Interviewer: The surface this binder covers is almost all helix, rich in leucine, alanine, valine and methionine, with charged side chains scattered among them. It belongs to a PhoU domain-containing protein from Actinomadura.

The target, possibly a single domain of that protein, reads: MLTALDALADQAEITMKIVRSGLDDLPLSGVVDALEFLMHNVEVLHQMVSAVNERAAQIREREVTERPAGTALETMDAALVTLGYGQETAMSMHRLLSLGRRELVLVDEGEV

The starting design, a 72-residue minibinder, reads: NKEREKEILERIIKEVKPGMEFLQKAIDLLADLVENNPDISKEETEELLKYIKNARKYREILKEFVKVLEKS

This is the structural model for those sequences.
């Protein structure tokens, strides 16, 4: 899993180098393709935050069973809340990018 | 229509940028938690930090994309 995620991150960096060097020269279809790659990057980020959140929750449950009270437990709870918002934020970003991509496609179709 | 394309891209940037800033804060908080929690084993810490490293890498890619769009 982590090796596959590293490979996807490397692919995303290559894509951004291409976009950075020539976004103004890309046709609209190329901009749409770049947005699709960005959406995939956000989706991978969502999956990674979700995996970390799941693991943190497992550790939190273990701590409750063995040590039911304390400052470490409160810190973990606050982090889990923040991670939950992080997951929602990633999903929201994905939806916003998807809508923007769709609008760009419609602009292209209207010009044809 | 190039003007409409620009308007759509500018809206995407405006809507995505706050989310990127929040995700960075969430990732940093998680890193602090993982590194400072004595109940997390060395193996668990290493695993979680690899996910965090990848999340930071994707966040930086998104940040660069936004910078390119802002210049166009």
């Amino acid at each position: 899993m982590l090796t596959a995620l590293d490979a996807l991150a490397d692919q995303a960096e290559i894509t951004m180098k291409i976009v950075r060097s020539g976004l103004d020269d890309l046709p609209l279809s190329g901009v749409v393709d770049a947005l699709e790659f960005l959406m995939h990057n956000v989706e991978v980020l969502h999956q990674m935050v979700s995996a970390v959140n799941e693991r943190a929750a497992q550790i939190r449950e273990r701590e409750v069973t063995e040590r039911p009270a304390g400052t470490a437990l409160e810190t973990m709870d606050a982090a889990l809340v923040t991670l939950g918002y992080g997951q929602e934020t990633a999903m929201s970003m994905h939806r916003l990018l998807s809508l923007g991509r769709r609008e760009l496609v419609l602009v292209d179709e209207g010009e044809v | 229509n190039k003007e409409r394309e620009k308007e759509i891209l500018e809206r995407i940037i405006k809507e995505v940028k706050p989310g990127m800033e929040f995700l960075q804060k969430a990732i940093d908080l998680l890193a602090d938690l993982v590194e400072n929690n004595p109940d997390i084993s060395k193996e668990e810490t290493e695993e979680l930090l690899k996910y965090i490293k990848n999340a930071r890498k994707y966040r930086e890619i998104l940040k660069e994309f936004v910078k390119v769009l802002e210049k166009s």

How certain is what follows?

Designer: The structures and outcomes alike are a model's predictions, plausible but unconfirmed by experiment. Each step mutates the incumbent, the best binder design so far, and is compared with it.

Interviewer: The first step pairs Val16→Leu, in the binder's first helix, with Asp39→Asn, in the loop between its two helices. What happens?

Designer: The start cannot be placed reliably on the target, so the old contacts are unknown. The pair ranks better and becomes the incumbent. Leu16 lies against target Met93, Leu96 and Leu97, while Asn39 makes a backbone hydrogen bond to target Arg62 and touches Glu63. Filling a hydrophobic patch may help, as may removing a negative charge beside a glutamate, but the effects cannot be separated.

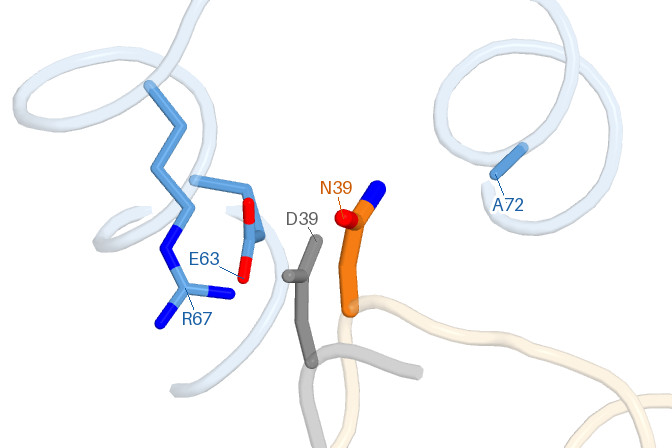
Asp39→Asn near target Glu63, Arg67 and Ala72, with the old side chain gray, the new one orange and target residues blue. In every panel, a dashed line is a polar contact in that particular model; the discussion ignores those that don't recur across predictions.

Interviewer: What about Glu15→Asp, in the first helix?

Designer: Glu15 rests on target Leu96. The variant ranks about the same, so the incumbent stays. The shorter aspartate still reaches that leucine, although binder Leu16 loses touch with it.

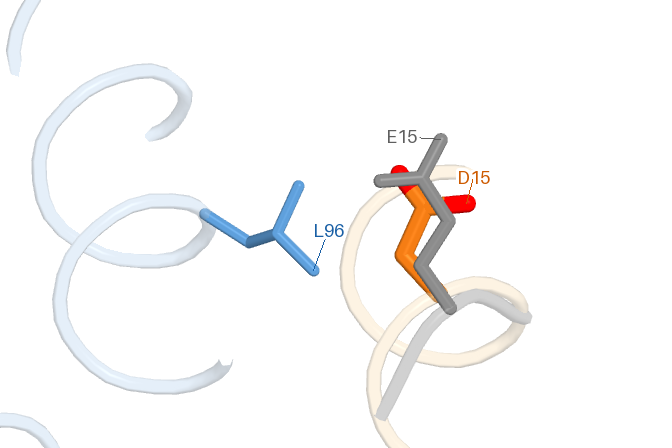
Glu15→Asp beside target Leu96.

Interviewer: And Leu48→Ala, in the second helix?

Designer: Leu48 sits against target Val52 and Arg55. Predicted affinity falls, and the binder no longer has a dependable placement. Alanine is probably too short to cover the valine and the arginine's hydrocarbon stem.

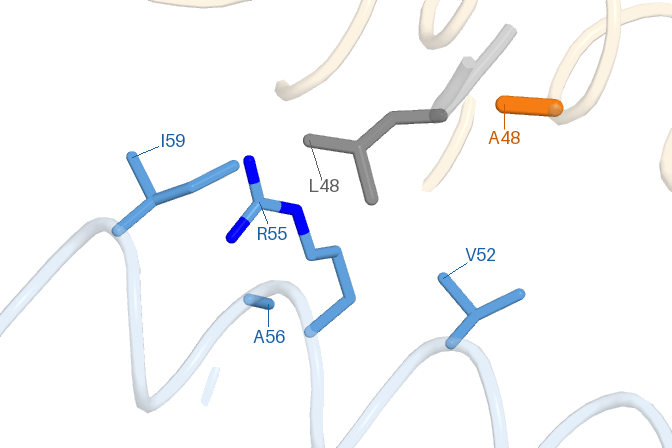
Leu48→Ala with target Val52, Arg55, Ala56 and Ile59.

Interviewer: Farther along that helix, how does Phe65→Tyr fare?

Designer: Phe65 nestles among target Met16, Val19, Ala34, Leu35 and Leu38. The variant ranks worse, and its position on the target becomes uncertain. A hydroxyl may be awkward among those nonpolar neighbors as this incumbent sits, though there are no new contacts to confirm it.

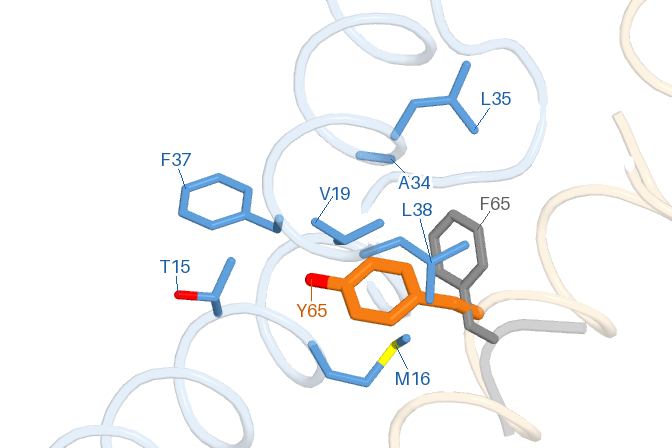
Phe65→Tyr among target Met16, Val19, Ala34, Leu35 and Leu38.

Interviewer: What does Leu33→Ala do, late in the first helix?

Designer: Leu33 touches target Thr75. The variant is predicted to bind far better and takes over as incumbent. Ala33 meets target Thr75 and Met76, and binder Phe22, Ala26 and Leu30 gain contacts with target Thr82, Leu83 and Ala79, respectively. The second helix gives up some contacts, including the salt bridge from binder Glu44 to target Arg55. The smaller side chain seems to let the first helix settle closer.

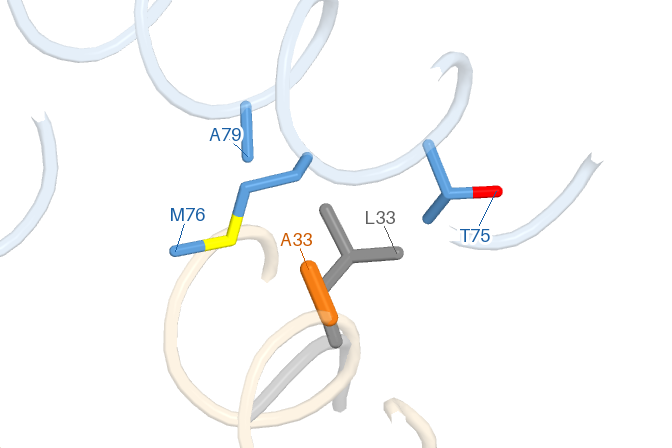
Leu33→Ala facing target Thr75, Met76 and Ala79.

Interviewer: And Leu9→Asp, early in the same helix?

Designer: Leu9 leans on target Val31. This one scores far below the incumbent, and no reliable arrangement of the complex emerges. The likely cost is stripping water from a charged carboxylate against a nonpolar surface.

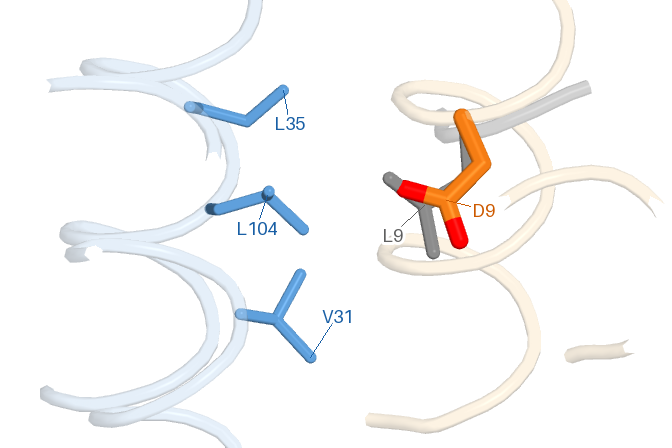
Leu9→Asp, laid onto the earlier design's pose, near target Val31, Leu35 and Leu104.

Interviewer: How about Ala26→Leu, also in the first helix?

Designer: Ala26 lies against target Thr82 and Leu83. Predicted affinity falls sharply, and where the binder sits becomes unclear. The helices probably approach too closely here to admit a leucine.

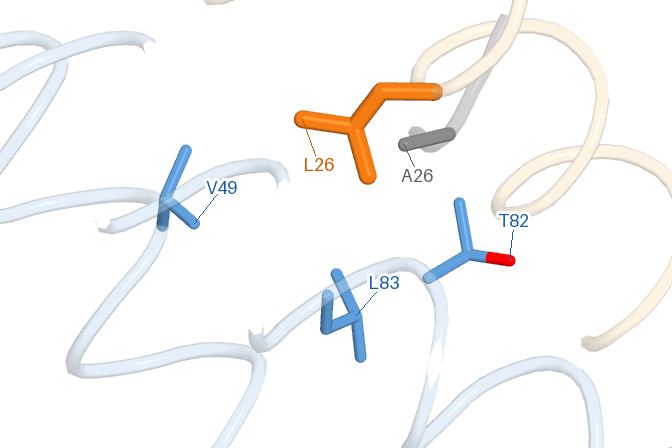
Ala26→Leu with target Val49, Thr82 and Leu83.

Interviewer: The next step combines Arg4→Lys and Phe22→Ile in the first helix. What follows?

Designer: Arg4 touches target Val107 and Val112, while Phe22 spans target Thr82, Tyr85, Gly86 and Thr89. The pair ranks worse. Lys4 keeps only Val107 and Ile22 only Thr89. Binder Ala33 and Val34 also part from target Met76, though binder Glu44 regains its salt bridge. Losing the broad aromatic ring is a plausible cause, but neither mutation is isolated.

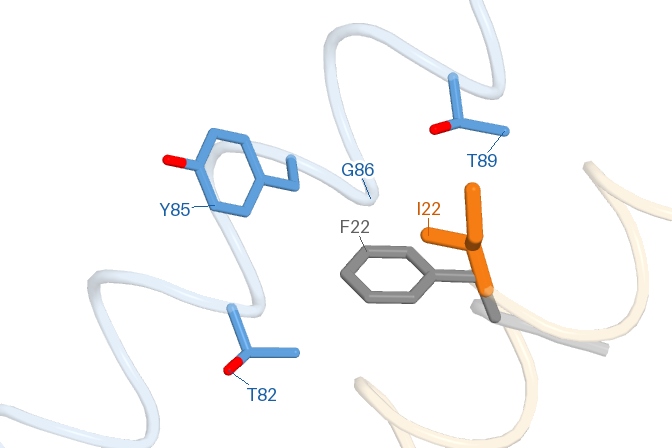
Phe22→Ile over target Thr82, Tyr85, Gly86 and Thr89.

Interviewer: What of Glu15→Gly with Ile61→Met, one in each helix?

Designer: Glu15 meets target Leu96, and Ile61 meets target Ala12 and Asn41. Predicted affinity hardly moves, and neither mutation is kept. Gly15 only grazes Leu96, while Met61 touches target Ala12, Glu13 and Met16. Both could be harmless, or their effects could cancel.

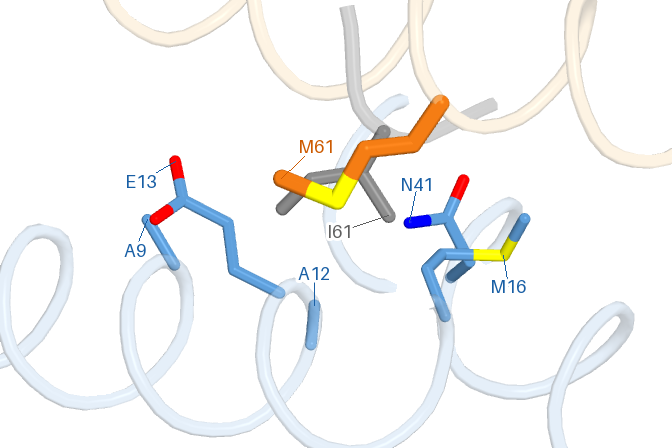
Ile61→Met near target Ala12, Glu13, Met16 and Asn41.

Interviewer: And Ala55→Tyr, midway along the second helix?

Designer: Ala55 just brushes target Leu45 and Met48. The variant is expected to be a weaker binder. Tyrosine does reach target Leu45 and Val49, but its hydroxyl may be poorly accommodated in that nonpolar setting.

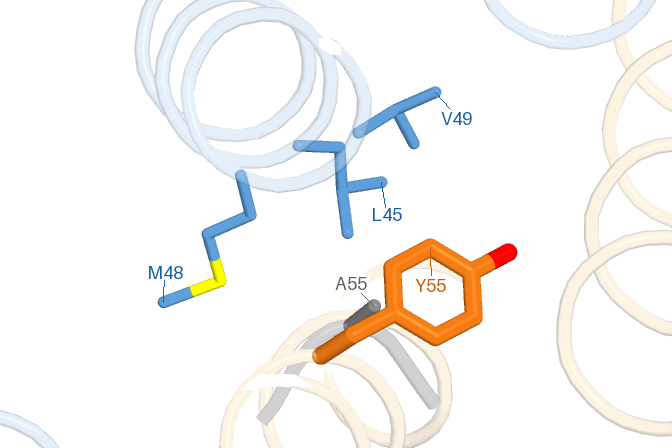
Ala55→Tyr facing target Leu45, Met48 and Val49.

Interviewer: In the first helix again, what comes of Gly19→Ser?

Designer: Gly19 has only glancing contact with target Thr89 and Met93. The variant ranks level with the incumbent, which stays. Serine rests on Met93 while binder Leu16 loses target Leu97, perhaps an even trade.

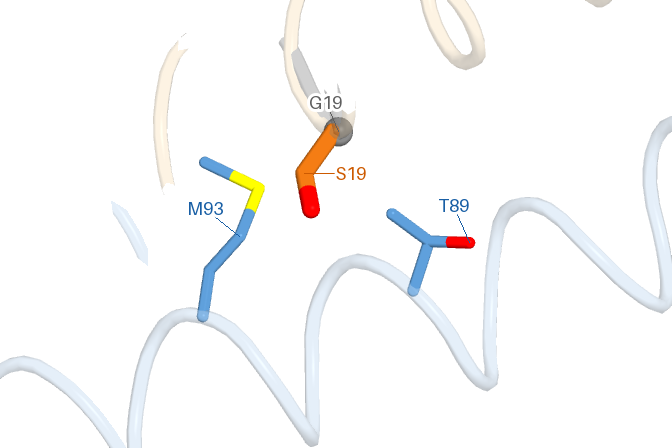
Gly19→Ser beside target Thr89 and Met93.

Interviewer: How does Leu29→Arg do, farther along?

Designer: Leu29 covers target Ala79 and Thr82. Predicted binding is about the same, so leucine remains. Arginine touches target Ala78 and Ala79 and hydrogen-bonds to Thr82. Its long stem probably stands in for leucine's nonpolar surface.

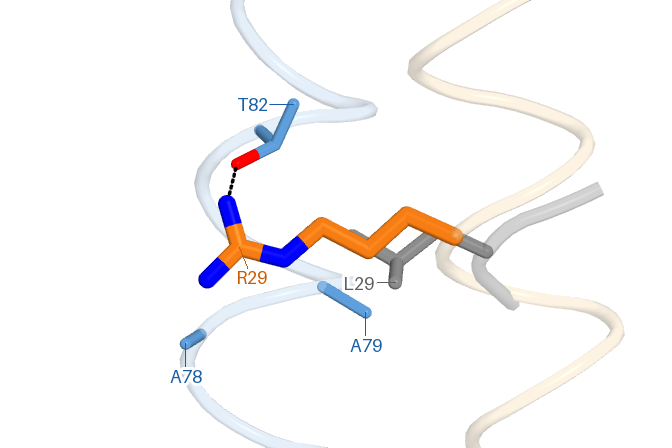
Leu29→Arg with target Ala78, Ala79 and Thr82.

Interviewer: Phe65→Tyr comes up again, now in the design carrying Ala33. What happens?

Designer: Here Phe65 contacts target Met16, Phe37 and Leu38. This time the variant ranks about even, and it is not adopted. Tyrosine retains those neighbors and adds target Asn41. The ring's surroundings differ in this incumbent, which may make a hydroxyl easier to accept than before.

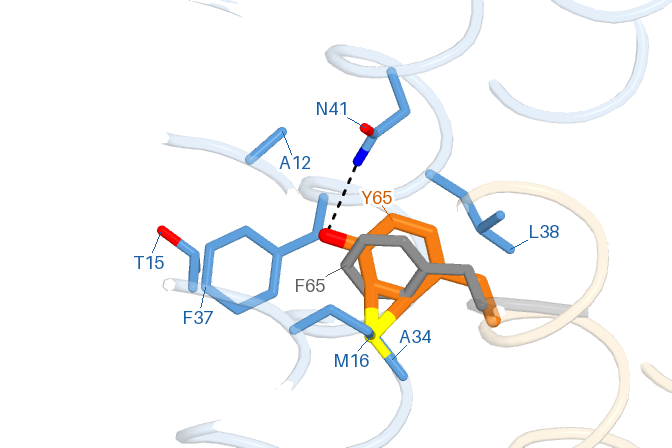
Phe65→Tyr among target Met16, Phe37, Leu38 and Asn41.

Interviewer: What about Ala55→Phe?

Designer: Ala55 is still scarcely in reach of target Leu45 and Met48. Predicted affinity holds steady, and alanine stays. Phenylalanine engages both, plus target Val49, but binder Leu9 loses target Val31 and binder Phe65 loses target Phe37. Since a ring is tolerated, tyrosine's penalty here probably comes from its hydroxyl.

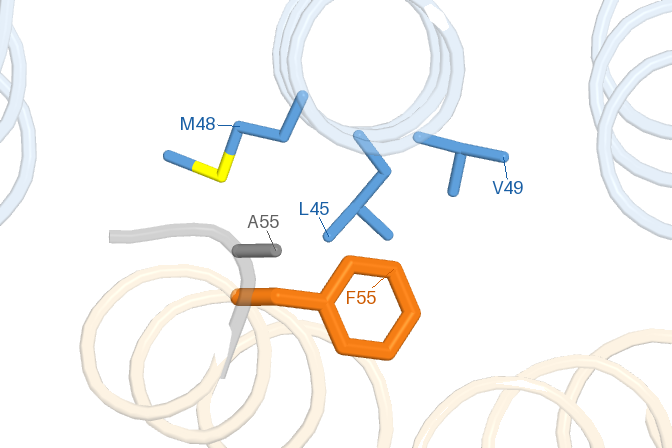
Ala55→Phe facing target Leu45, Met48 and Val49.

Interviewer: And next door, Asn54→Ile?

Designer: Asn54 lies against target Leu5 and Met48. Predicted affinity rises, making this the incumbent. Isoleucine keeps both and adds target Ala9. A hydrocarbon side chain likely suits this greasy patch better than an amide that needs hydrogen-bond partners.

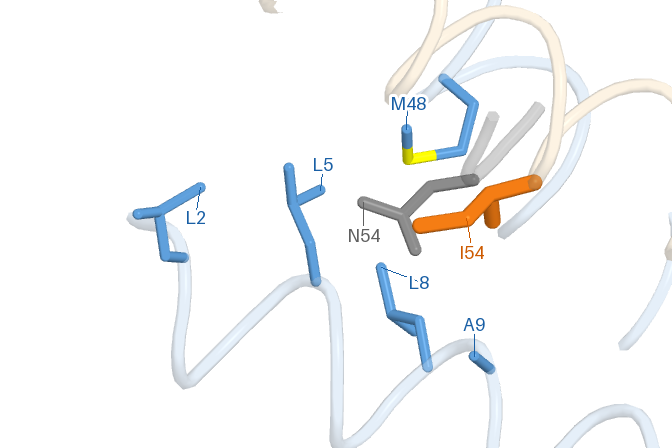
Asn54→Ile near target Leu5, Ala9 and Met48.

Interviewer: Staying in the second helix, what does Leu62→Tyr do?

Designer: Leu62 touches target Leu38 and Met93. The variant is predicted to bind far worse. Tyrosine holds only Leu38, and contacts shift elsewhere: binder Met20 gains target Leu45 and Met93, while binder Ala33 loses target Met76. The larger, more polar side chain may push the binder out of its seating.

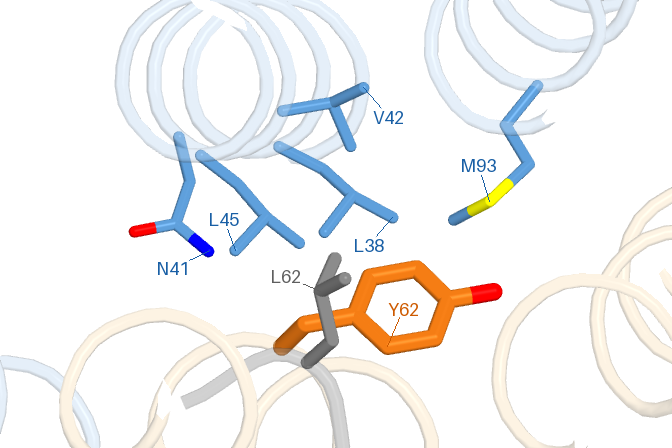
Leu62→Tyr among target Leu38, Asn41, Val42, Leu45 and Met93.

Interviewer: How about Leu29→Tyr?

Designer: Leu29 sits on target Ala79 and Thr82, as before. The ranking is essentially unchanged, and the incumbent stays. Tyrosine adds target Ala78, and binder Ile52 picks up target Val52. With arginine also accepted, this position probably has room for varied side chains.

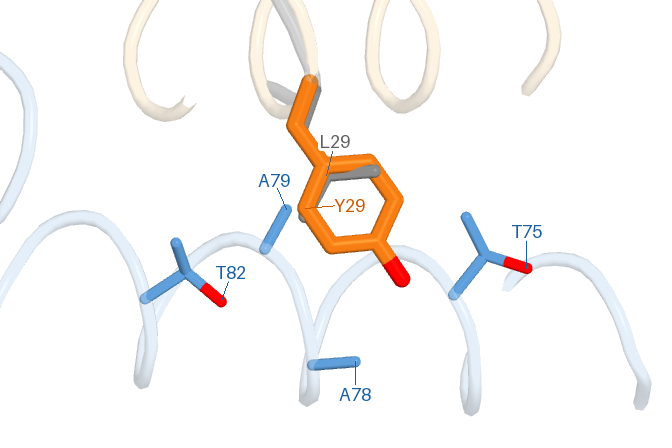
Leu29→Tyr with target Thr75, Ala78, Ala79 and Thr82.

Interviewer: And Asn37→Val, in the loop?

Designer: Asn37 hydrogen-bonds to target Glu63 and touches Ala72. The variant scores below the incumbent. Valine contacts target Glu63 and Met76, but its side chain cannot hydrogen-bond, and binder Asn39 loses its own bond to Glu63 too. New contacts along the second helix apparently fail to repay that polar network.

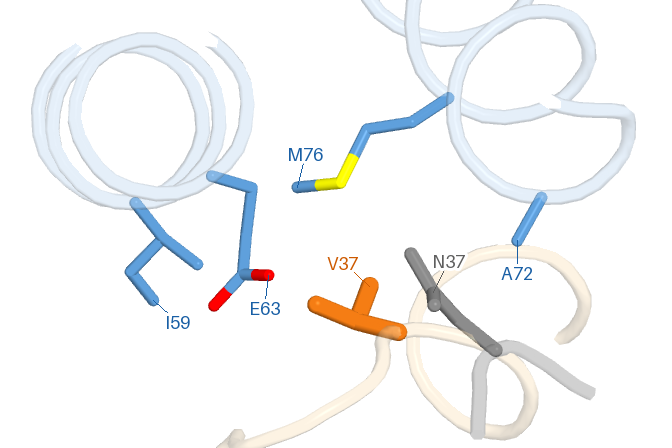
Asn37→Val near target Glu63, Ala72 and Met76.

Interviewer: What comes of Met20→Ile, in the first helix?

Designer: Met20 only skims target Met93. The variant ranks better and becomes the incumbent. Isoleucine hardly touches Met93 either, so its own contacts don't explain the gain. The effect may be indirect: among other shifts, binder Leu62 trades target Met93 for Asn41 and Leu45, and binder Ile52 gains target Val52.

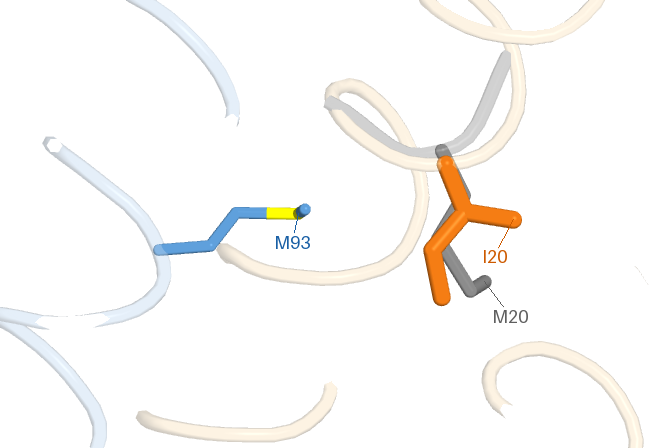
Met20→Ile beside target Met93.

Interviewer: Which design is best overall?

Designer: That incumbent, carrying Val16→Leu, Met20→Ile, Leu33→Ala, Asp39→Asn and Asn54→Ile. It ranks far better than the start, and its interface is predicted with confidence.

Its sequence is: NKEREKEILERIIKELKPGIEFLQKAIDLLADAVENNPNISKEETEELLKYIKIARKYREILKEFVKVLEKS

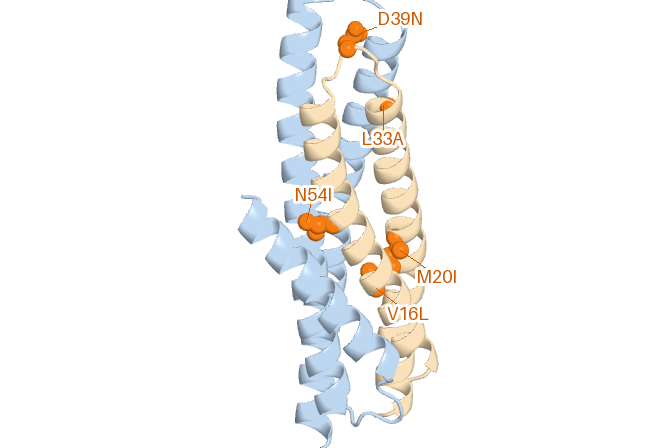
The whole final complex, with the target pale blue, the binder pale orange and side chains that differ from the start as orange spheres.

Interviewer: So what does this target want from a binder?

Designer: The predictions favor two helices with nonpolar faces sized to the surface. On the first, they favor Leu9 against target Val31 and small residues at binder positions 26 and 33, along the target stretch from Thr75 to Leu83. Isoleucine is preferred to methionine at position 20. Binder Leu16 and Phe22 supply broad packing, though the evidence for each comes from paired mutations.

On the second helix, they favor hydrophobic Leu48 by target Arg55, Ile54 by target Leu5 and Met48, and Leu62 and Phe65 around target Leu38. In the loop, they favor hydrogen bonding from Asn37 and Asn39 to target Glu63. Modelled salt bridges, such as binder Arg4 and Arg11 to target Glu103, accompany the packing, but no step isolates their worth.

Binder positions 15 and 29 look tolerant. The predictions disfavor a negative charge at 9, leucine's bulk at 26 or 33, valine at 37, trimming 48 to alanine, and tyrosine at 55 or 62, while tyrosine at 65 is neutral at best.